# Designing a minibinder for a Glaciimonas NlpC family hydrolase

The target is a cell wall-associated NlpC family hydrolase from Glaciimonas.

Target sequence: MNSHVPPSATGNEIVFYSLGLIDTNYRFGGKNPEAGLDCSGMVSYVFKQAVGLNVNGSAAMIAQQGREVPVSELRPGDLVFFNTMNKPFSHVGIYIGDGRFINAPSTNGKVRIDRLETKYYAQRFESVRRYFD

Starting binder: QSKMFQLMLKILMKLLARYIRVQEEEDDDDEEYDEEDRVLNSSLPFLISFVIENMAEELERMRRQ

Computed backbone of the complex, before any changes:
């Protein structure tokens, strides 16, 4: 019986810290919620808070630090990467389950939830990377 | 007291407050929502269930010690 794949406690912690950031203001180069966050800054903050990992840099640099996993193995707490600026690995979000991810897009100025299946993101999706186990 | 449980509770309270507000606004004919709010609002049942299930598991972990 393999219906009891245990949930990843680390993945869940990453999700809960990211949920706590919904509605935080976006700020280019932002690294802390009080001043505002950008997409990679949000990830760096969450990983430091949840697991004590220093996952720093641009979205592309963060991608290099993680292990690529197949989309079929996507789990809450994994990072999802997109090409939103005609540049590989230019946007990053945190997968929270149910086809949804949390990210800090510059267009609306706030940390928010988006869906992977939305045409915009589905067309730009590049990779899933995992930073825990 | 678990730091994780305190975070879960904080998140649950925010989600429930939003859920109640959304239910009241859906009763108003003139209310208007943007696309980003629609994704969050549609996620509320999933998110609330997810948080409650994890809080129950965390309480059980705390009781075992």
């Amino acid at each position: 019986m393999n219906s009891h794949v245990p949930p990843s406690a680390t993945g869940n912690e990453i999700v809960f810290y990211s949920l706590g950031l919904i509605d935080t203001n976006y700020r280019f180069g932002g690294k802390n919620p009080e001043a505002g966050l950008d997409c990679s800054g949000m990830v760096s903050y969450v990983f430091k808070q949840a697991v004590g990992l220093n996952v720093n840099g641009s979205a592309a640099m963060i991608a290099q630090q993680g292990r690529e996993v197949p989309v079929s193995e996507l789990r809450p707490g994994d990072l999802v990467f997109f090409n939103t600026m005609n540049k590989p690995f230019s946007h990053v979000g945190i997968y929270i389950g149910d086809g949804r991810f949390i990210n800090a897009p510059s267009t609306n100025g706030k940390v928010r939830i988006d869906r992977l299946e939305t045409k915009y993101y589905a067309q730009r999706f590049e990779s899933v990377r995992r930073y825990f186990d | 007291q678990s730091k994780m449980f305190q975070l879960m509770l904080k998140i649950l309270m925010k989600l429930l407050a939003r859920y109640i507000r959304v239910q009241e606004e859906e009763d108003d004919d003139d209310e208007e929502y943007d696309e980003e709010d629609r994704v969050l609002n549609s996620s509320l049942p999933f998110l609330i269930s997810f948080v409650i299930e994890n809080m129950a598991e965390e309480l059980e972990r705390m009781r075992r010690q």

Every structure and binding effect here is a computational prediction, and none is an experimental measurement.

## Round 1: V39->L

Binder V39, in helix 2, rests against target I113 and D114. Is the V39->L variant predicted to bind more strongly than the parent sequence, the best design so far?

Result: No, it is predicted to be weaker and is dropped. Leucine only grazes target I113, D114 and R115. Binder F50 reaches target P76, but binder S42 loses its hydrogen bond to target R100. The longer side chain may nudge the helix out of place.

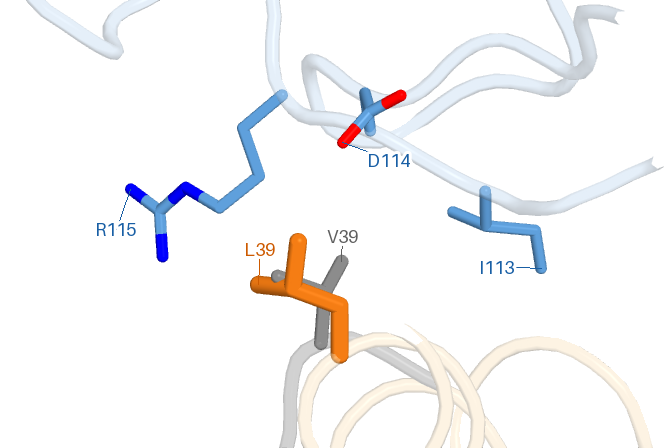
V39->L beside target I113, D114 and R115, with the old side chain gray, the new one orange and target residues blue. These views use one predicted model apiece and draw its polar contacts as dashes; some don't hold up in repeat predictions, and the text doesn't count them.

## Round 2: L9->R

Binder L9, in helix 1, has no lasting target contact. Where does L9->R land in predicted binding relative to the parent sequence?

Result: On par, and it is not kept. Arginine also stays clear of the target, which probably explains the tolerance.

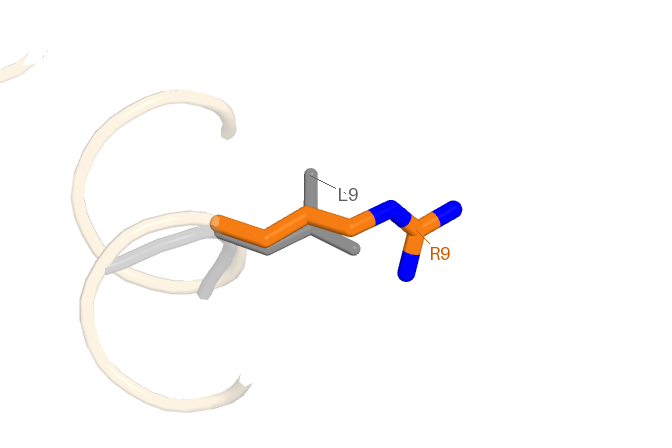
L9->R, with no target residue near enough to draw.

## Round 3: L47->F

Binder L47, in helix 2, lies against target L19. What's the predicted binding verdict on L47->F?

Result: Strongly unfavorable, so leucine stays. The variant cannot be placed reliably on the target. A rigid aromatic ring may be too bulky here.

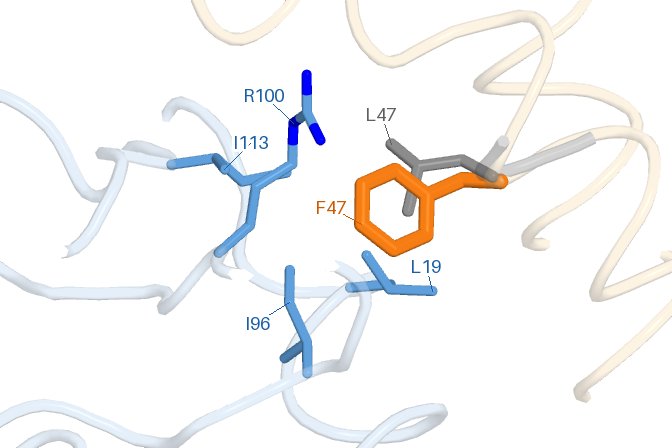
L47->F with target L19, I96, R100 and I113.

## Round 4: L7->S and F46->Y

Binder L7, in helix 1, touches target F16 and Y17. Binder F46, in helix 2, covers target I96, G97 and D98. Is this pair expected to increase affinity?

Result: No real change is expected, and neither swap is kept. Y46 holds the old contacts and hydrogen-bonds to the backbone of target I96, while S7 touches only F16. Binder M4, V51 and N54 lose links to target E13, F16 and N12, respectively. Gains and losses may cancel.

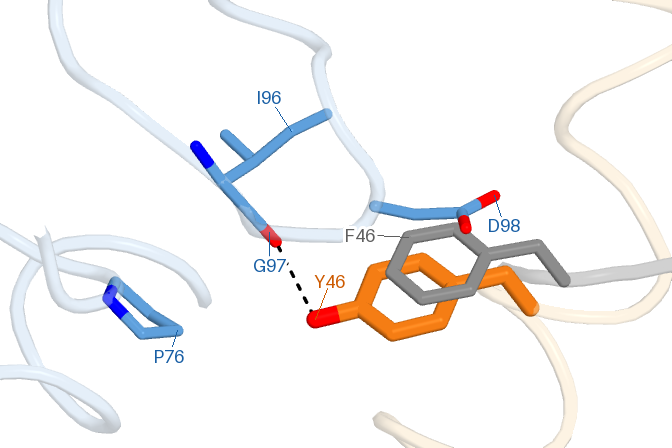
F46->Y with target P76, I96, G97 and D98.

## Round 5: F46->L

The ring of binder F46 spans target I96 to D98. How does predicted affinity change with F46->L?

Result: It holds steady, and the parent sequence stands. Leucine touches only D98, while binder R18 forms a salt bridge with target D23. That bridge may compensate, or the ring may be dispensable.

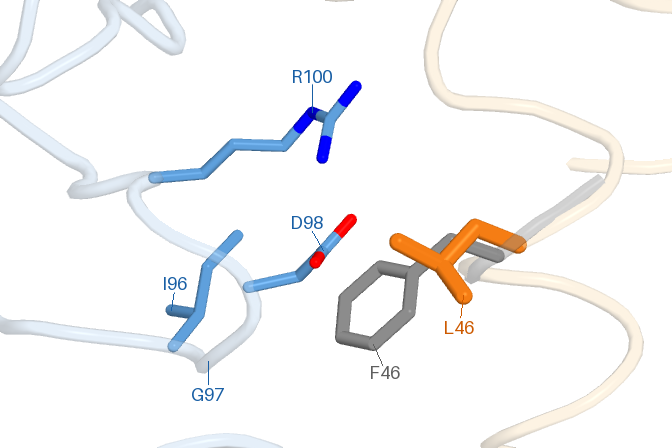
F46->L with target I96, G97, D98 and R100.

## Round 6: L7->K and F50->L

Binder L7 meets target F16 and Y17, and binder F50, in helix 2, sits against target N12, V15 and F16. Is the double variant predicted to be a stronger binder?

Result: No, it is predicted to be weaker and is discarded. K7 keeps only Y17, L50 merely brushes target V15 and I96, and binder S43 loses its close fit against target R100. Uncovering hydrophobic F16 is a likely cost, though both swaps contribute to that.

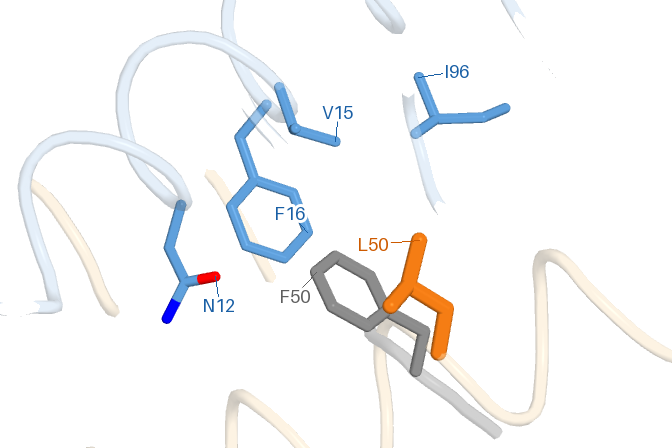
F50->L with target N12, V15, F16 and I96.

## Round 7: L40->Y

Binder L40, in helix 2, touches target loop residue I22. Where does L40->Y land in predicted binding relative to the parent sequence?

Result: Above it, so Y40 is carried forward. Tyrosine reaches both I22 and target I113, and binder N54 settles against target N12. The larger ring probably buries more hydrophobic surface.

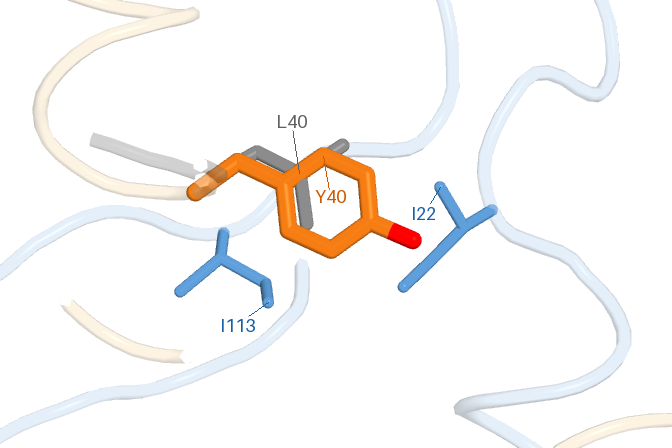
L40->Y with target I22 and I113.

## Round 8: R18->G

Binder R18, in helix 1, makes no persistent target contact in the parent sequence. What's the predicted binding verdict on R18->G?

Result: Indifferent, and it is not adopted. Glycine makes no contact either, so this side chain appears unnecessary for binding.

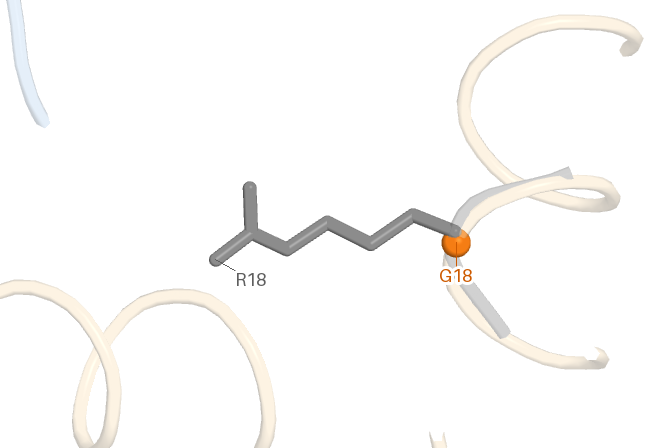
R18->G, with no target residue within drawing range.

## Round 9: L7->F and N54->D

Binder L7 touches target F16 and Y17. Binder N54, in helix 2, hydrogen-bonds to target N12 and lies against N12 and F16. Is this pair expected to increase affinity?

Result: No; a large decrease is expected, and both are dropped. F7 keeps leucine's partners, but binder M4 loses F16. D54 gives up asparagine's contacts and brings a negative charge near target E13. Repulsion is a plausible cause, although crowding by F7 cannot be excluded.

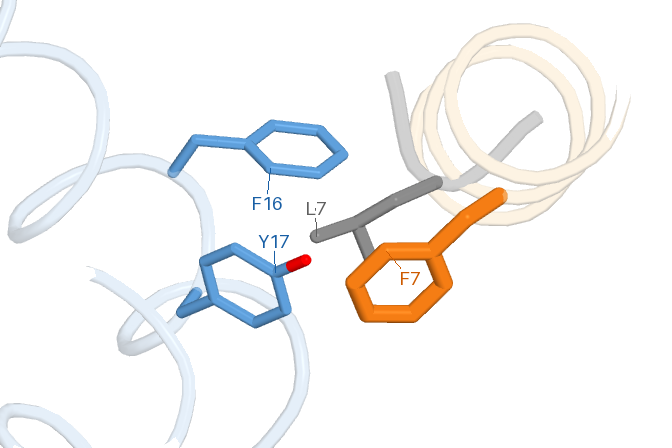
L7->F with target F16 and Y17.

## Round 10: M8->Q and E36->N

Binder M8, in helix 1, touches target F16. Binder E36, in helix 2, lies along target R112 and forms a salt bridge with it. How does predicted affinity respond to these swaps?

Result: It holds steady, and neither is kept. Q8 still touches F16. N36 stays against R112, trading the bridge for a hydrogen bond to the backbone of target I113. Both sites seem to accept a neutral polar residue.

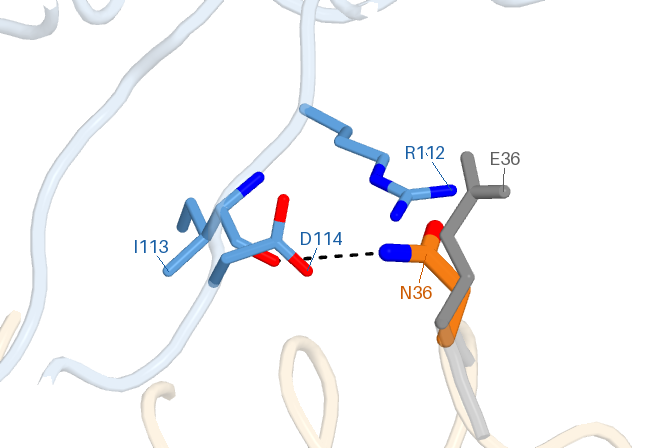
E36->N with target R112, I113 and D114.

## Round 11: V39->K

In the current parent sequence, binder V39 fits against target I113, D114 and R115. Is V39->K predicted to give a stronger binder?

Result: No, predicted binding is far weaker, so valine stays. Lysine forms a salt bridge with D114 but loses the snug fit. Binder S42 loses its hydrogen bond to target R100, and binder L47 leaves target L19. As with leucine, extra length seems to disturb the helix's seating.

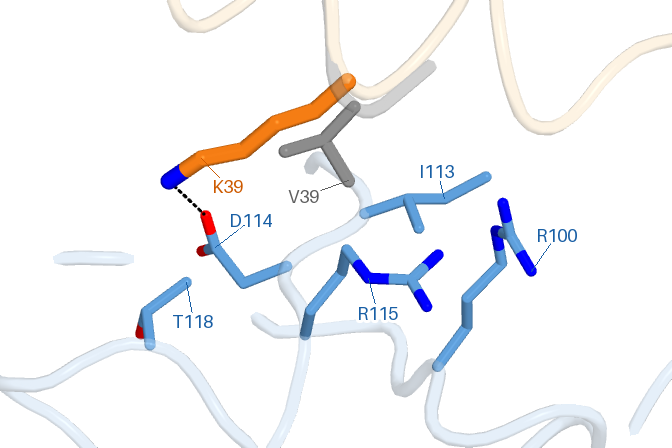
V39->K with target R100, I113, D114, R115 and T118.

## Round 12: S43->D

Binder S43, in helix 2, nestles against target R100 and hydrogen-bonds to it. Where does S43->D land in predicted binding relative to the parent sequence?

Result: Far below it, and the swap is dropped. No dependable bound arrangement emerges. Aspartate could in principle pair with arginine, but the space may be too tight for a larger, charged group.

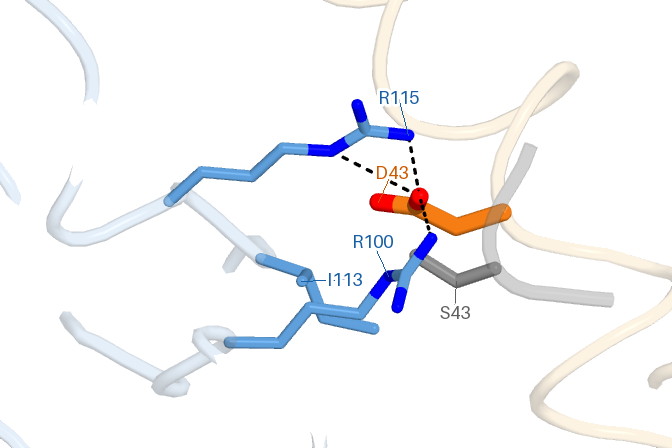
S43->D with target R100, I113 and R115.

## Round 13: E36->K

Binder E36 is salt-bridged to target R112. What's the predicted binding verdict on reversing its charge with E36->K?

Result: Indifferent, and glutamate stays. Lysine still lies along R112, without the bridge. Together with round 10, this suggests the bridge contributes little.

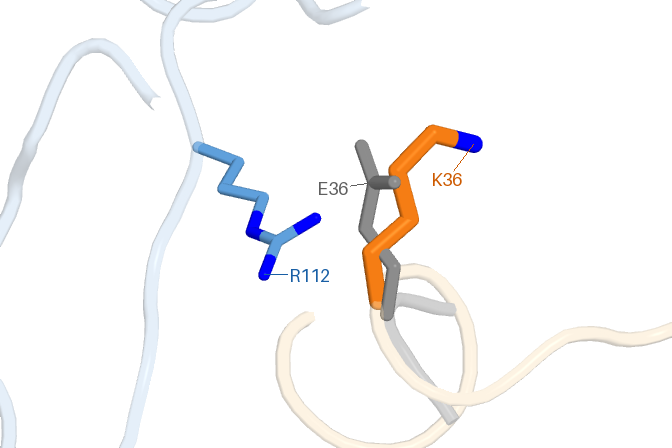
E36->K with target R112.

## Round 14: S43->R

The hydroxyl-bearing binder S43 sits against target R100, hydrogen-bonded to it. Is S43->R expected to increase affinity?

Result: No; a large decrease is expected, and serine stays. The variant's position on the target is uncertain. Arginine may repel R100, but since either charge fares badly here, limited room is the simpler inference.

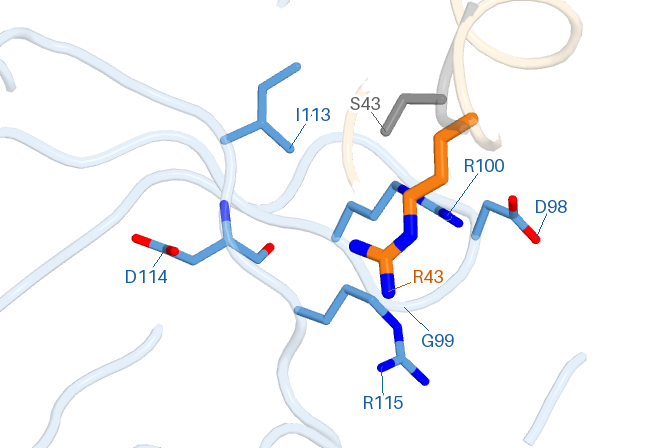
S43->R overlaid on the parent sequence's pose, with target D98, G99, R100, I113, D114 and R115.

## Round 15: F46->Y

Binder F46 covers target I96, G97 and D98, now in a binder carrying Y40. How does predicted affinity change with F46->Y alone?

Result: It rises, and Y46 is carried forward. The ring keeps its contacts, and the added hydrogen bond to the backbone of I96 likely supplies the gain. In round 4, L7->S may have masked this benefit, though that binder also lacked Y40.

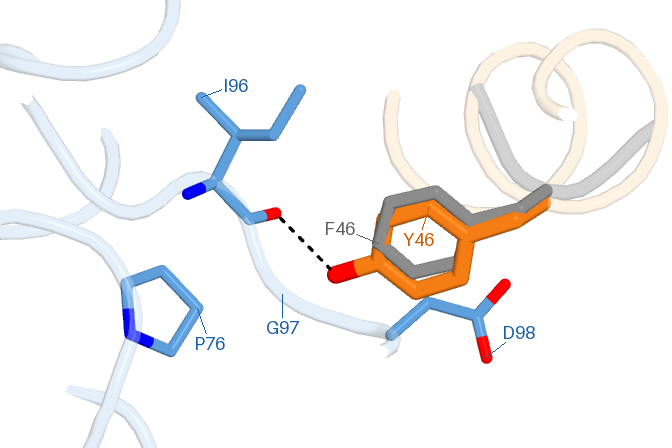
F46->Y with target P76, I96, G97 and D98.

## Round 16: R18->G and V51->T

Binder R18 has no stable target contact, while binder V51, in helix 2, touches target F16. Is the double variant predicted to be a stronger binder?

Result: Yes, it is predicted to be stronger, and both swaps are kept. G18 makes no contact, T51 still touches F16, and binder F50 gains target P76. These contacts do not clearly explain the gain. R18->G was neutral on an earlier parent, which hints at T51, but V51->T is never tested alone.

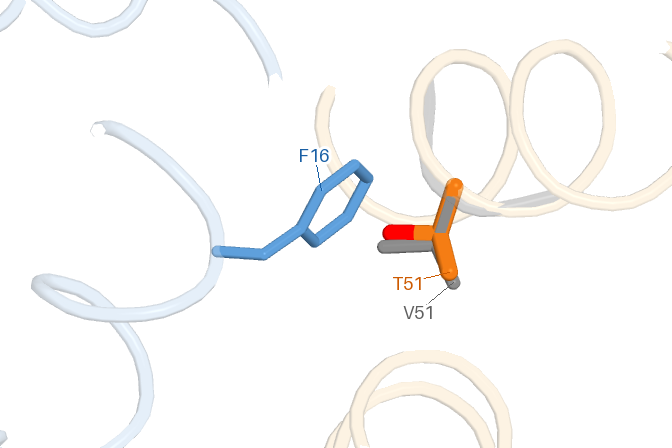
V51->T with target F16.

## What this target wants from a binder

The best design carries R18->G, L40->Y, F46->Y and V51->T. It is predicted to bind far better than the start, with a confidently modelled interface.

Final binder: QSKMFQLMLKILMKLLAGYIRVQEEEDDDDEEYDEEDRVYNSSLPYLISFTIENMAEELERMRRQ

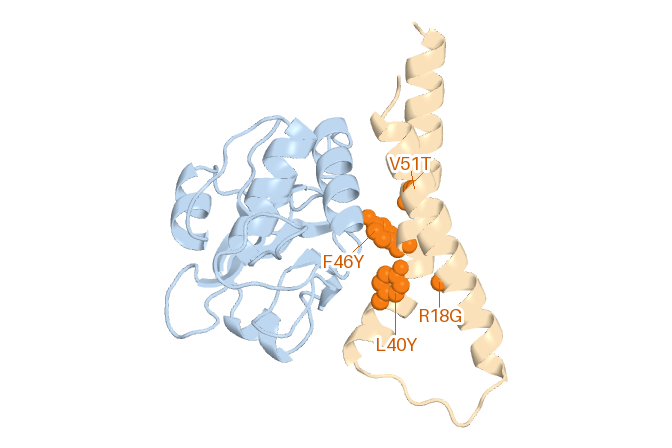
The final complex, with the target pale blue, the binder pale orange and side chains that differ from the start as orange spheres.

The predictions favor mostly hydrophobic cover for the target helix bearing F16, Y17 and L19. Binder M4, L7, M8, I11, L47 and F50 supply it, with T51 beside F16 and neutral N54 hydrogen-bonding to target N12.

Along the target's strands, they favor compact binder residues: valine at 39, and serines at 42 and 43 to hydrogen-bond with target R100. Tyrosine is favored at binder 40, against target I113, and at 46, where it can reach the backbone of target I96. Binder positions 9, 18 and 36 appear permissive.

The predictions argue against longer side chains at binder 39, charged ones at 43 and phenylalanine at 47. Less certainly, because they come from paired swaps, they also discourage shrinking binder F50 or placing an acid at 54 near target E13.